# Single changes to a nanobody against an ascovirus endonuclease

The target was a 13 kDa GIY-YIG-like endonuclease from Ascovirus, and the sequence used may represent one domain of it. The site combined a short loop and nearby strands with a neighbouring helical surface.

Target sequence: MADKNGWKLYMIQMVNGNIYTGASKDVERRFKMHCSGRGAKCLRGAQGLRLIWTSDETFTKSEALSLEYRLKRACDHHAKLIVSYCRPKDVRAFLSMTRKERSEMLKMKAAE

Starting nanobody (VHH): EVQLVESGGGLVQAGGSLRLSCVASGIDLPLLGMAWYRQPPGNERDWVATIDIFGTGYADSVKGRFTVSRDNAKNTLYLQMNSLEPEDTATYYCWDRVNKIWGQGTLVTVSS

In silico complex, binder last:
């Protein structure tokens, strides 16, 4: 069983385009909690929530929470759109990219 | 330098239509998150519509009546406003989330 490494990162988009970053062992269940208003405070009352990204990688709880913090603090809105649209296989590599490298990744992906 | 210039505002009768434009220069905005906001007289600036790489979103008060779109060749963001009501009277602003730049605003007045 991959229980210790079952945590994933995810992004939810609100109807106004704002993006919420989270980590969970069961992203689908956590997303349903957000939609019902029982999840994160900043999502309560929000309508039209969309789960736009779930990481392909799994992590330990400690790793996922650390990466969630880094995604929340180190990434602006533009970077959050890029990770969600481009779906990089390696989240740590994405976090180490410069803004220029991320923008180039977006341009390459959008041209497909 | 990045510039946002709105146009197309004016006086219109209730039930009428108006199309606002926001011309962007200095960057390729079709890959960036853009939004329309409005500020009714004596009130705070309210979100109206968003367009980004995942699609569009609308405030409940305008859904079904307003359509946000863009023309990549003209680097221009549009807001098509139909079935206008006196409550839609406001100064309308385009917003670039990446560069955190507001346009100058264009006044829309809807008379009964």
């Amino acid at each position: 069983m991959a229980d210790k490494n079952g945590w994933k990162l995810y992004m939810i988009q609100m109807v106004n385009g704002n993006i919420y970053t989270g980590a969970s062992k069961d992203v689908e269940r956590r997303f349903k909690m957000h939609c019902s208003g029982r999840g994160a405070k900043c999502l309560r009352g929000a309508q039209g929530l969309r789960l736009i990204w779930t990481s392909d990688e799994t992590f330990t709880k400690s790793e996922a929470l650390s990466l969630e913090y880094r995604l929340k603090r180190a990434c602006d809105h533009h970077a959050k759109l890029i990770v969600s649209y481009c779906r990089p296989k390696d989240v740590r590599a994405f976090l180490s990219m410069t803004r220029k490298e991320r923008s180039e990744m977006l341009k390459m992906k959008a041209a497909e | 330098e990045v510039q946002l210039v709105e146009s197309g505002g004016g006086l219109v009768q209730a039930g009428g239509s108006l199309r606002l434009s926001c011309v962007a220069s200095g960057i390729d905005l079709p890959l960036l998150g853009m939004a329309w906001y409005r500020q009714p007289p004596g009130n705070e600036r309210d979100w109206v519509a968003t367009i980004d790489i995942f699609g569009t979103g609308y405030a409940d008060s305008v859904k079904g009546r307003f359509t946000v779109s863009r023309d990549n060749a003209k680097n221009t963001l549009y807001l098509q406003m139909n079935s206008l009501e006196p409550e839609d009277t406001a100064t309308y602003y385009c917003w670039d989330r990446v560069n955190k730049i507001w346009g100058q605003g264009t006044l829309v007045t809807v008379s009964s």

All structures and binding effects described here came from computation, not experiment. Residues are numbered sequentially along each chain, without an antibody numbering scheme.

In the starting model, binder W47, T50 and R97 gathered around target V15, N16 and G17. Binder D52, I53 and F54 in CDR2 met the strands and a helix, while binder V98 in CDR3 rested against target H78. This design was the first running best.

## 1. G57→Y

Changing binder G57 in CDR2 to tyrosine lowered predicted affinity sharply. The glycine had only grazed target V15, and the variant could not be placed reliably on the target. A large ring may not have fitted so near the loop, or CDR2 may have needed a backbone shape that glycine adopts easily.

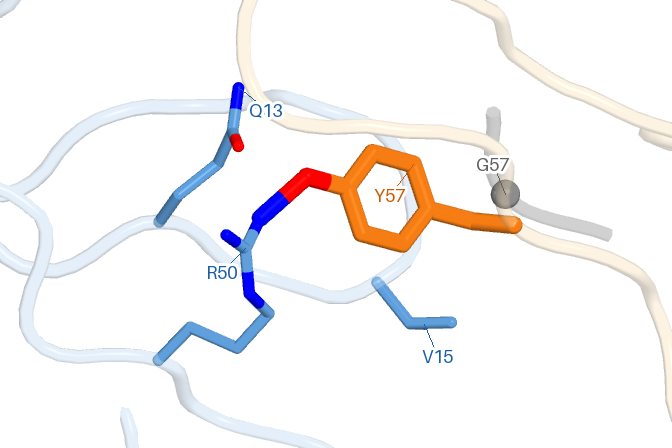
G57→Y near target Q13, V15 and R50, with the old side chain in gray, the new one in orange and target residues in blue. Here and below, any dashes link polar atoms that lie close in one sampled model; the text goes by what most predictions agree on, which may be fewer bonds.

## 2. G57→L

With leucine at binder position 57, the variant came out far behind the starting design in the prediction. The glycine's faint contact with target V15 gave way to an uncertain binding arrangement. Leucine is not aromatic, so the difficulty was apparently broader than the ring.

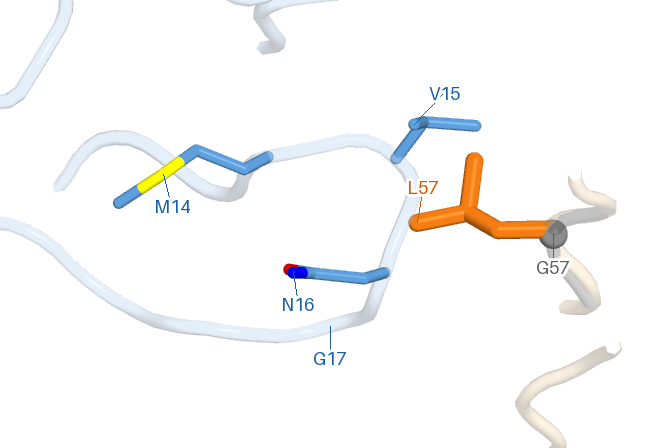
G57→L laid onto the earlier design's pose, beside target M14, V15, N16 and G17.

## 3. G57→S

The binder G57→S variant was expected to be a much weaker binder. Even this small polar side chain near target V15 left no dependable model of the complex. Since three quite different replacements fared alike, glycine probably mattered for its backbone freedom or its lack of a side chain, more than for its slight contact.

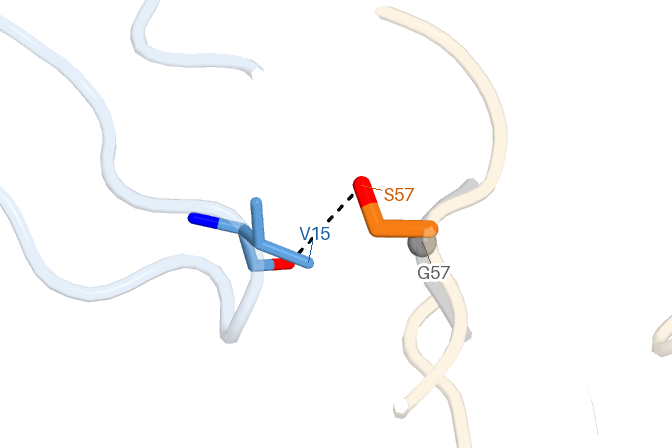
G57→S beside target V15.

## 4. Y58→F

Binder Y58→F, which removed a hydroxyl in CDR2, left predicted affinity about the same. Both rings only brushed target V15. Elsewhere, binder L32 gained a contact with target H78, without evident benefit, and the change was not kept.

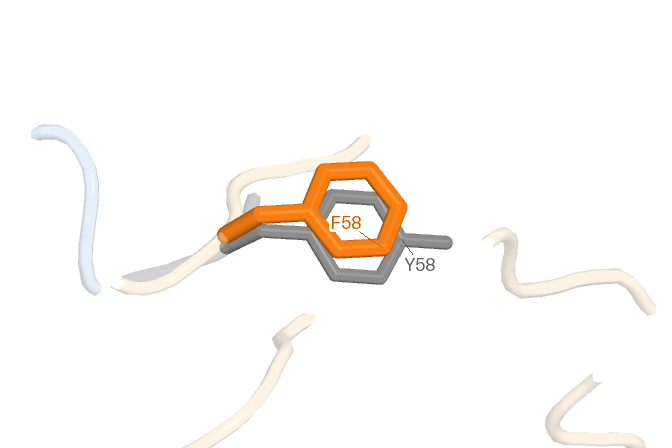
Y58→F, with no target residue close enough to be drawn.

## 5. D52→L

Predicted affinity decreased greatly when binder D52 became leucine. The aspartate had formed a hydrogen bond with target Q13, and the variant had no well-defined placement. Leucine is roughly similar in shape but its side chain cannot hydrogen-bond, which suggested that this spot needed a polar partner for the glutamine.

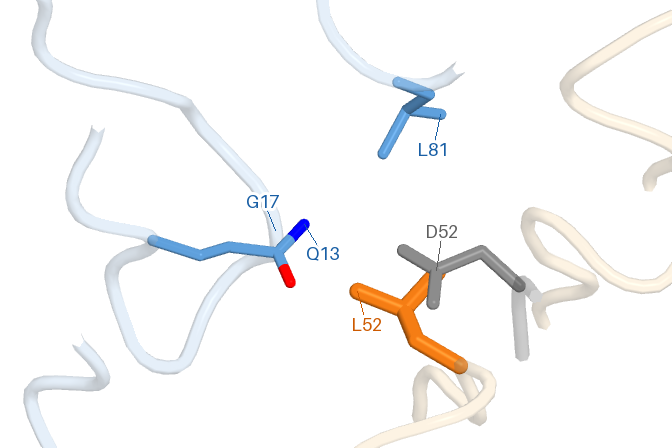
D52→L among target Q13, G17 and L81.

## 6. Y58→E

Glutamate in place of binder Y58 came out about level with the running best in the prediction. Contact with target V15 stayed marginal, and binder L32 again settled against target H78. Tolerance of both a plain ring and a charged chain suggested that position 58 contributed little to the interface. Tyrosine was retained.

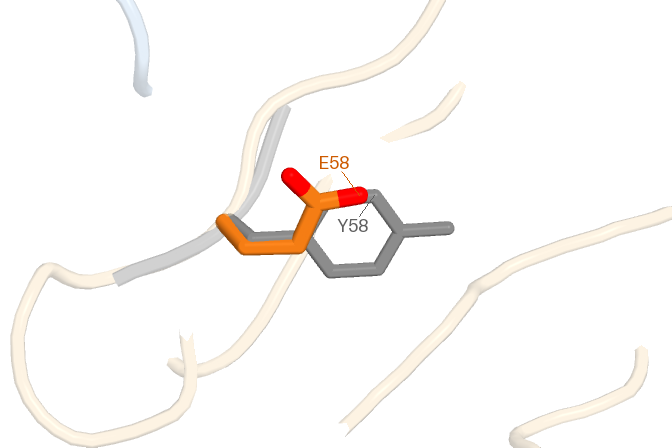
Y58→E, with no target residue within drawing range.

## 7. T50→D

The change T50→D in the binder's CDR2 was expected to give a far weaker binder. Threonine had lain against target N16 and hydrogen-bonded to its backbone, whereas the variant yielded no trustworthy complex. A threonine hydroxyl can donate a hydrogen bond, but aspartate normally only accepts them, and its charge may have been repelled by the loop's carbonyl oxygens.

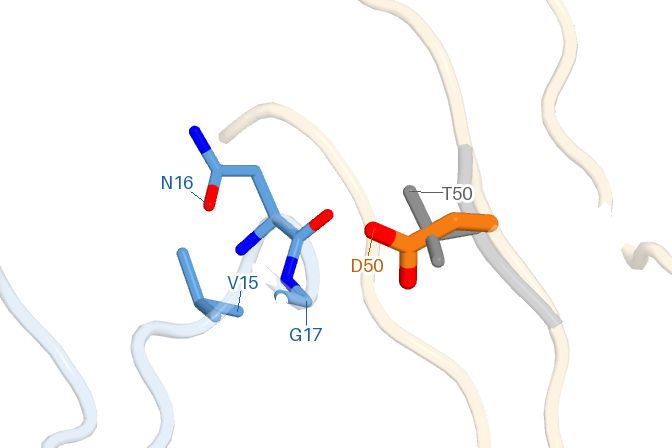
T50→D superimposed on the earlier design's pose, near target V15, N16 and G17.

## 8. F54→Y

Replacing binder F54 with tyrosine put the variant far behind in the prediction. Phenylalanine had nestled among target I52, L81, S84 and Y85, with its backbone hydrogen-bonded to target R50. The variant's position on the target was uncertain. The largely hydrophobic pocket plausibly lacked either room or a bonding partner for the added hydroxyl.

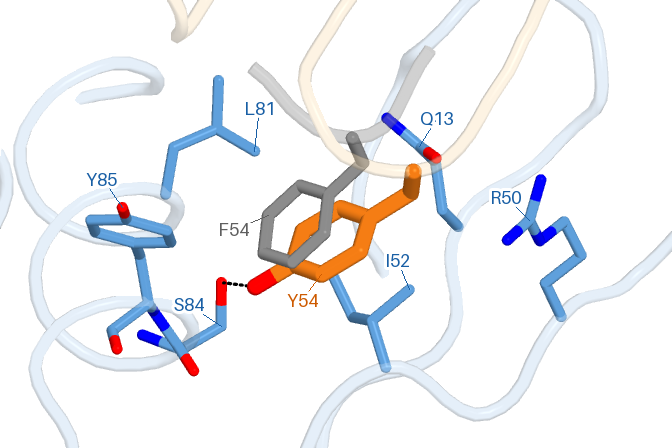
F54→Y surrounded by target Q13, R50, I52, L81, S84 and Y85.

## 9. R97→G

Binder R97→G, in CDR3, caused a large decrease in predicted affinity. Arginine had hydrogen-bonded to the backbone of target N16 and leaned on target G17 and H77. With glycine, no reliable arrangement emerged. Removing the side chain presumably gave up those contacts and may also have loosened CDR3.

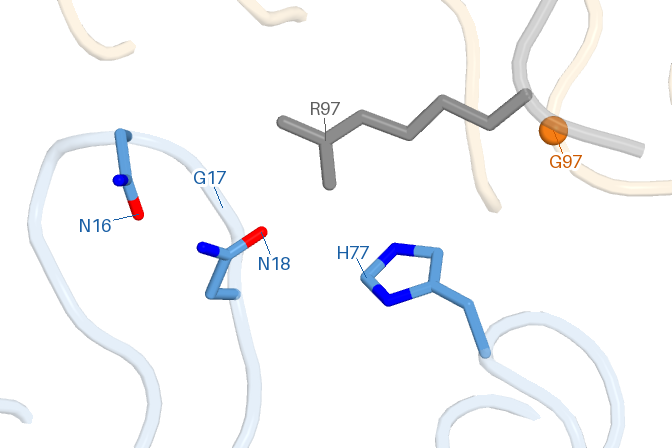
R97→G near target N16, G17, N18 and H77.

## 10. I53→S

Serine at binder position 53 was expected to make a much weaker binder. The original isoleucine had pressed against the ring of target Y85, and the variant could not be positioned with confidence. A short polar side chain was probably a poor substitute for that hydrophobic surface.

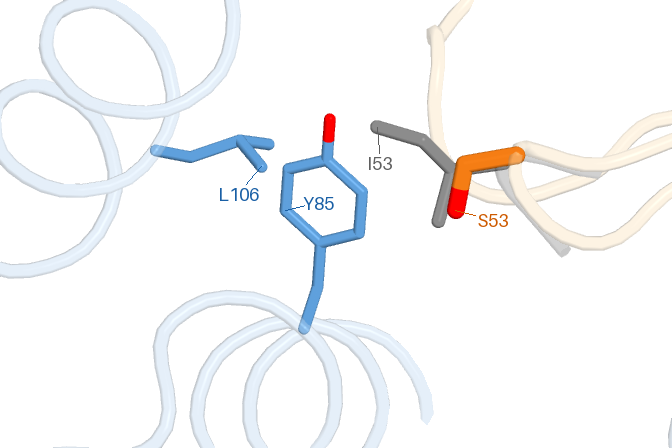
I53→S overlaid on the earlier design's pose, with target Y85 and L106.

## 11. R97→V

The binder R97→V variant came out far behind the running best in the prediction. Its modelled complex was too uncertain for new contacts to be read. Valine is short and branches close to the backbone, so it may have failed to reach target H77, and its side chain could not replace the hydrogen bond to target N16.

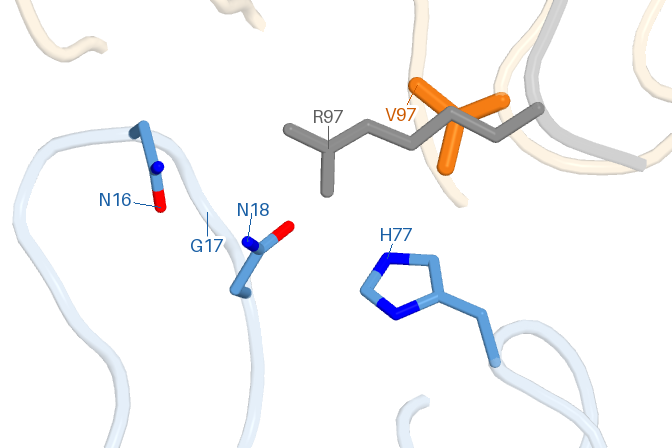
R97→V laid onto the earlier design's pose, facing target N16, G17, N18 and H77.

## 12. R97→M

Predicted affinity also fell steeply with methionine in place of binder R97. Methionine keeps much of arginine's length but lacks the charged group suited to bonding with the backbone of target N16, and no convincing placement was found. Length alone seemed insufficient in the starting design, which was still the running best.

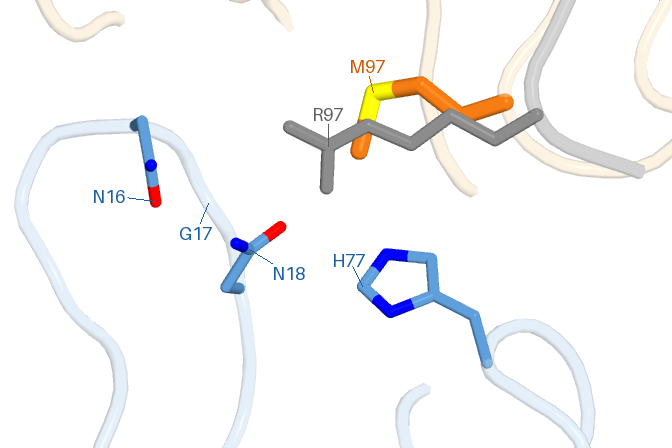
R97→M superimposed on the earlier design's pose, with target N16, G17, N18 and H77.

## 13. T50→R

Changing binder T50 to arginine increased predicted affinity, and this variant became the running best. Threonine had hydrogen-bonded to the backbone of target N16. Arginine bonded to the backbone of target V15 instead, while lying along both N16 and G17. Binder L32 also met target H78, although that contact had brought no clear gain in the position 58 variants.

A long, positively charged hydrogen-bond donor is a natural match for exposed backbone carbonyls. That reading would also account for the poor result with aspartate here.

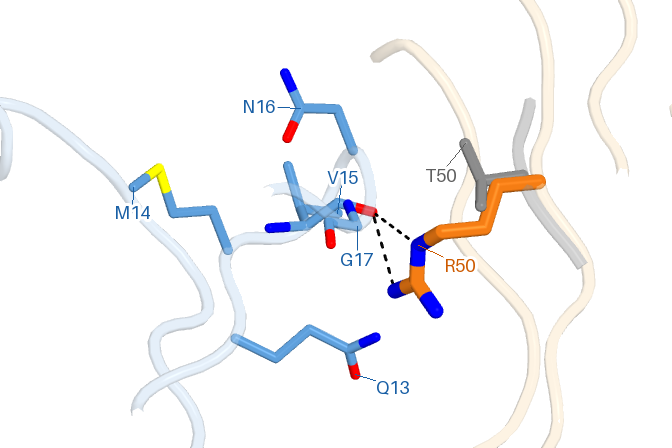
T50→R alongside target Q13, M14, V15, N16 and G17.

## 14. R97→Y

In the design now carrying binder R50, the change R97→Y left predicted affinity essentially unchanged. Here binder R97 had hydrogen-bonded to target N18 and the backbone of N16, and had touched target H77. Tyrosine kept only the H77 contact, so the hydrogen bonds appeared dispensable or were offset by the ring's packing. The change was not carried forward.

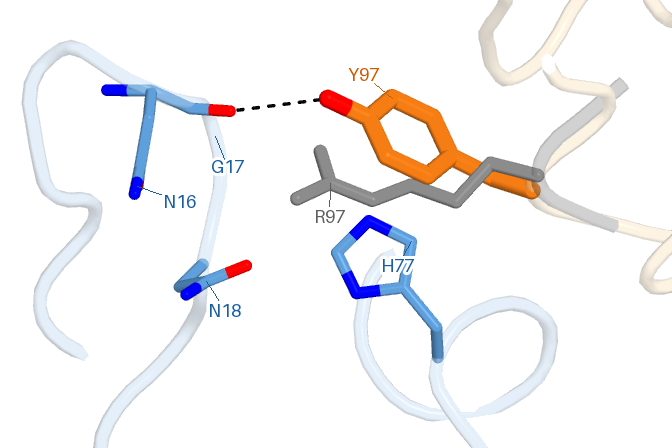
R97→Y beside target N16, G17, N18 and H77.

## 15. R97→L

Leucine at binder position 97 was expected to bind about as well as the running best, which kept its arginine. Like tyrosine, it stayed against target H77 and lost the bonds to target N16 and N18.

Binder R50 may have secured the target loop well enough to reduce the dependence on R97. However, glycine, valine and methionine were tried only with T50, and tyrosine and leucine only with R50, so the effects of side chain and background could not be separated.

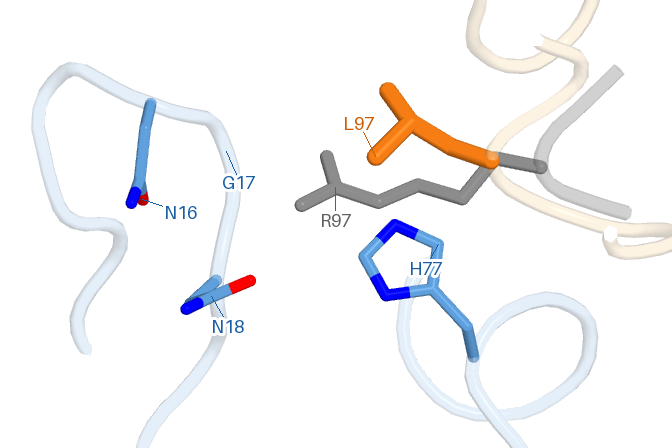
R97→L next to target N16, G17, N18 and H77.

## 16. V98→D

Binder V98→D, in CDR3, came out ahead in the prediction and joined T50→R in the running best. Both valine and aspartate rested on target H78 and made a backbone hydrogen bond to target R99, so the contacts did not explain the gain. One possibility was that a negative charge suited the neighbouring arginine and histidine.

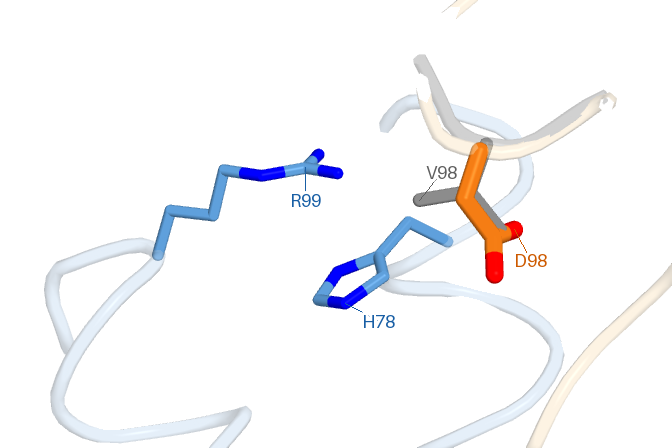
V98→D with target H78 and R99.

## 17. G33→A

Predicted affinity increased when binder G33 in CDR1 became alanine, and the change was kept. Glycine had made no consistent contact, and alanine only skimmed target H77 and L81.

The larger differences lay nearby. Binder L31 gained contacts with target K107 and A110, and binder D98 formed a hydrogen bond to target H78, while binder L32 lost its contacts with target H78, L81 and I82. The added methyl group probably acted indirectly, by restricting or shifting CDR1.

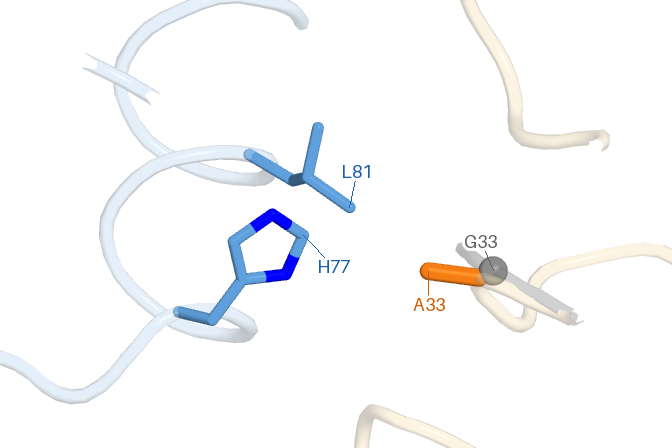
G33→A near target H77 and L81.

## The final design and what the predictions favor

The best design overall carried G33→A, T50→R and V98→D. It came out far ahead of the starting design in the prediction, and its interface was modelled with confidence.

Final nanobody: EVQLVESGGGLVQAGGSLRLSCVASGIDLPLLAMAWYRQPPGNERDWVARIDIFGTGYADSVKGRFTVSRDNAKNTLYLQMNSLEPEDTATYYCWDRDNKIWGQGTLVTVSS

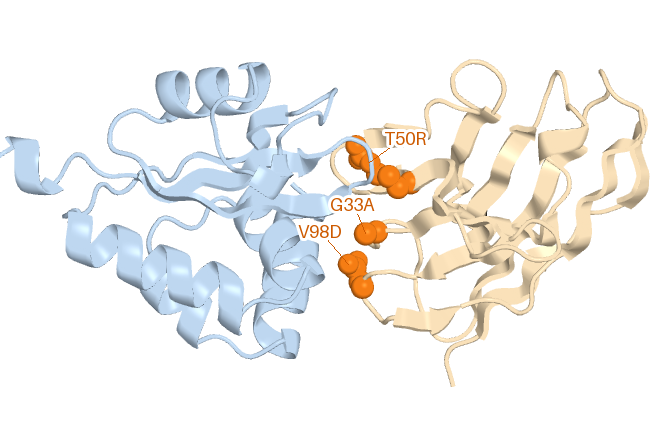
The whole final complex, with the target in pale blue, the binder in pale orange and the side chains that differ from the start as orange spheres.

Around target V15 to G17, the predictions favor a long hydrogen-bond donor, arginine, at binder position 50, with framework W47 alongside. They also favor keeping the CDR2 core: polar D52 for target Q13, hydrophobic I53 for target Y85, and the plain ring of F54 among target I52, L81, S84 and Y85.

On the helical side, they favor aspartate at binder position 98, near target H78 and R99, and alanine at binder position 33. In the final model, binder L31 lay against target L106, K107 and A110, and binder N99 hydrogen-bonded to target R99, though neither binder residue was varied. With binder R50 present, arginine, tyrosine and leucine at position 97 all reached target H77 and fared similarly. Binder position 58 tolerated both replacements tried.

The predictions argue against adding a side chain at binder G57, an acid at position 50, leucine at 52, serine at 53 or a ring hydroxyl at 54. They also disfavor glycine, valine and methionine at binder position 97, at least while position 50 is threonine.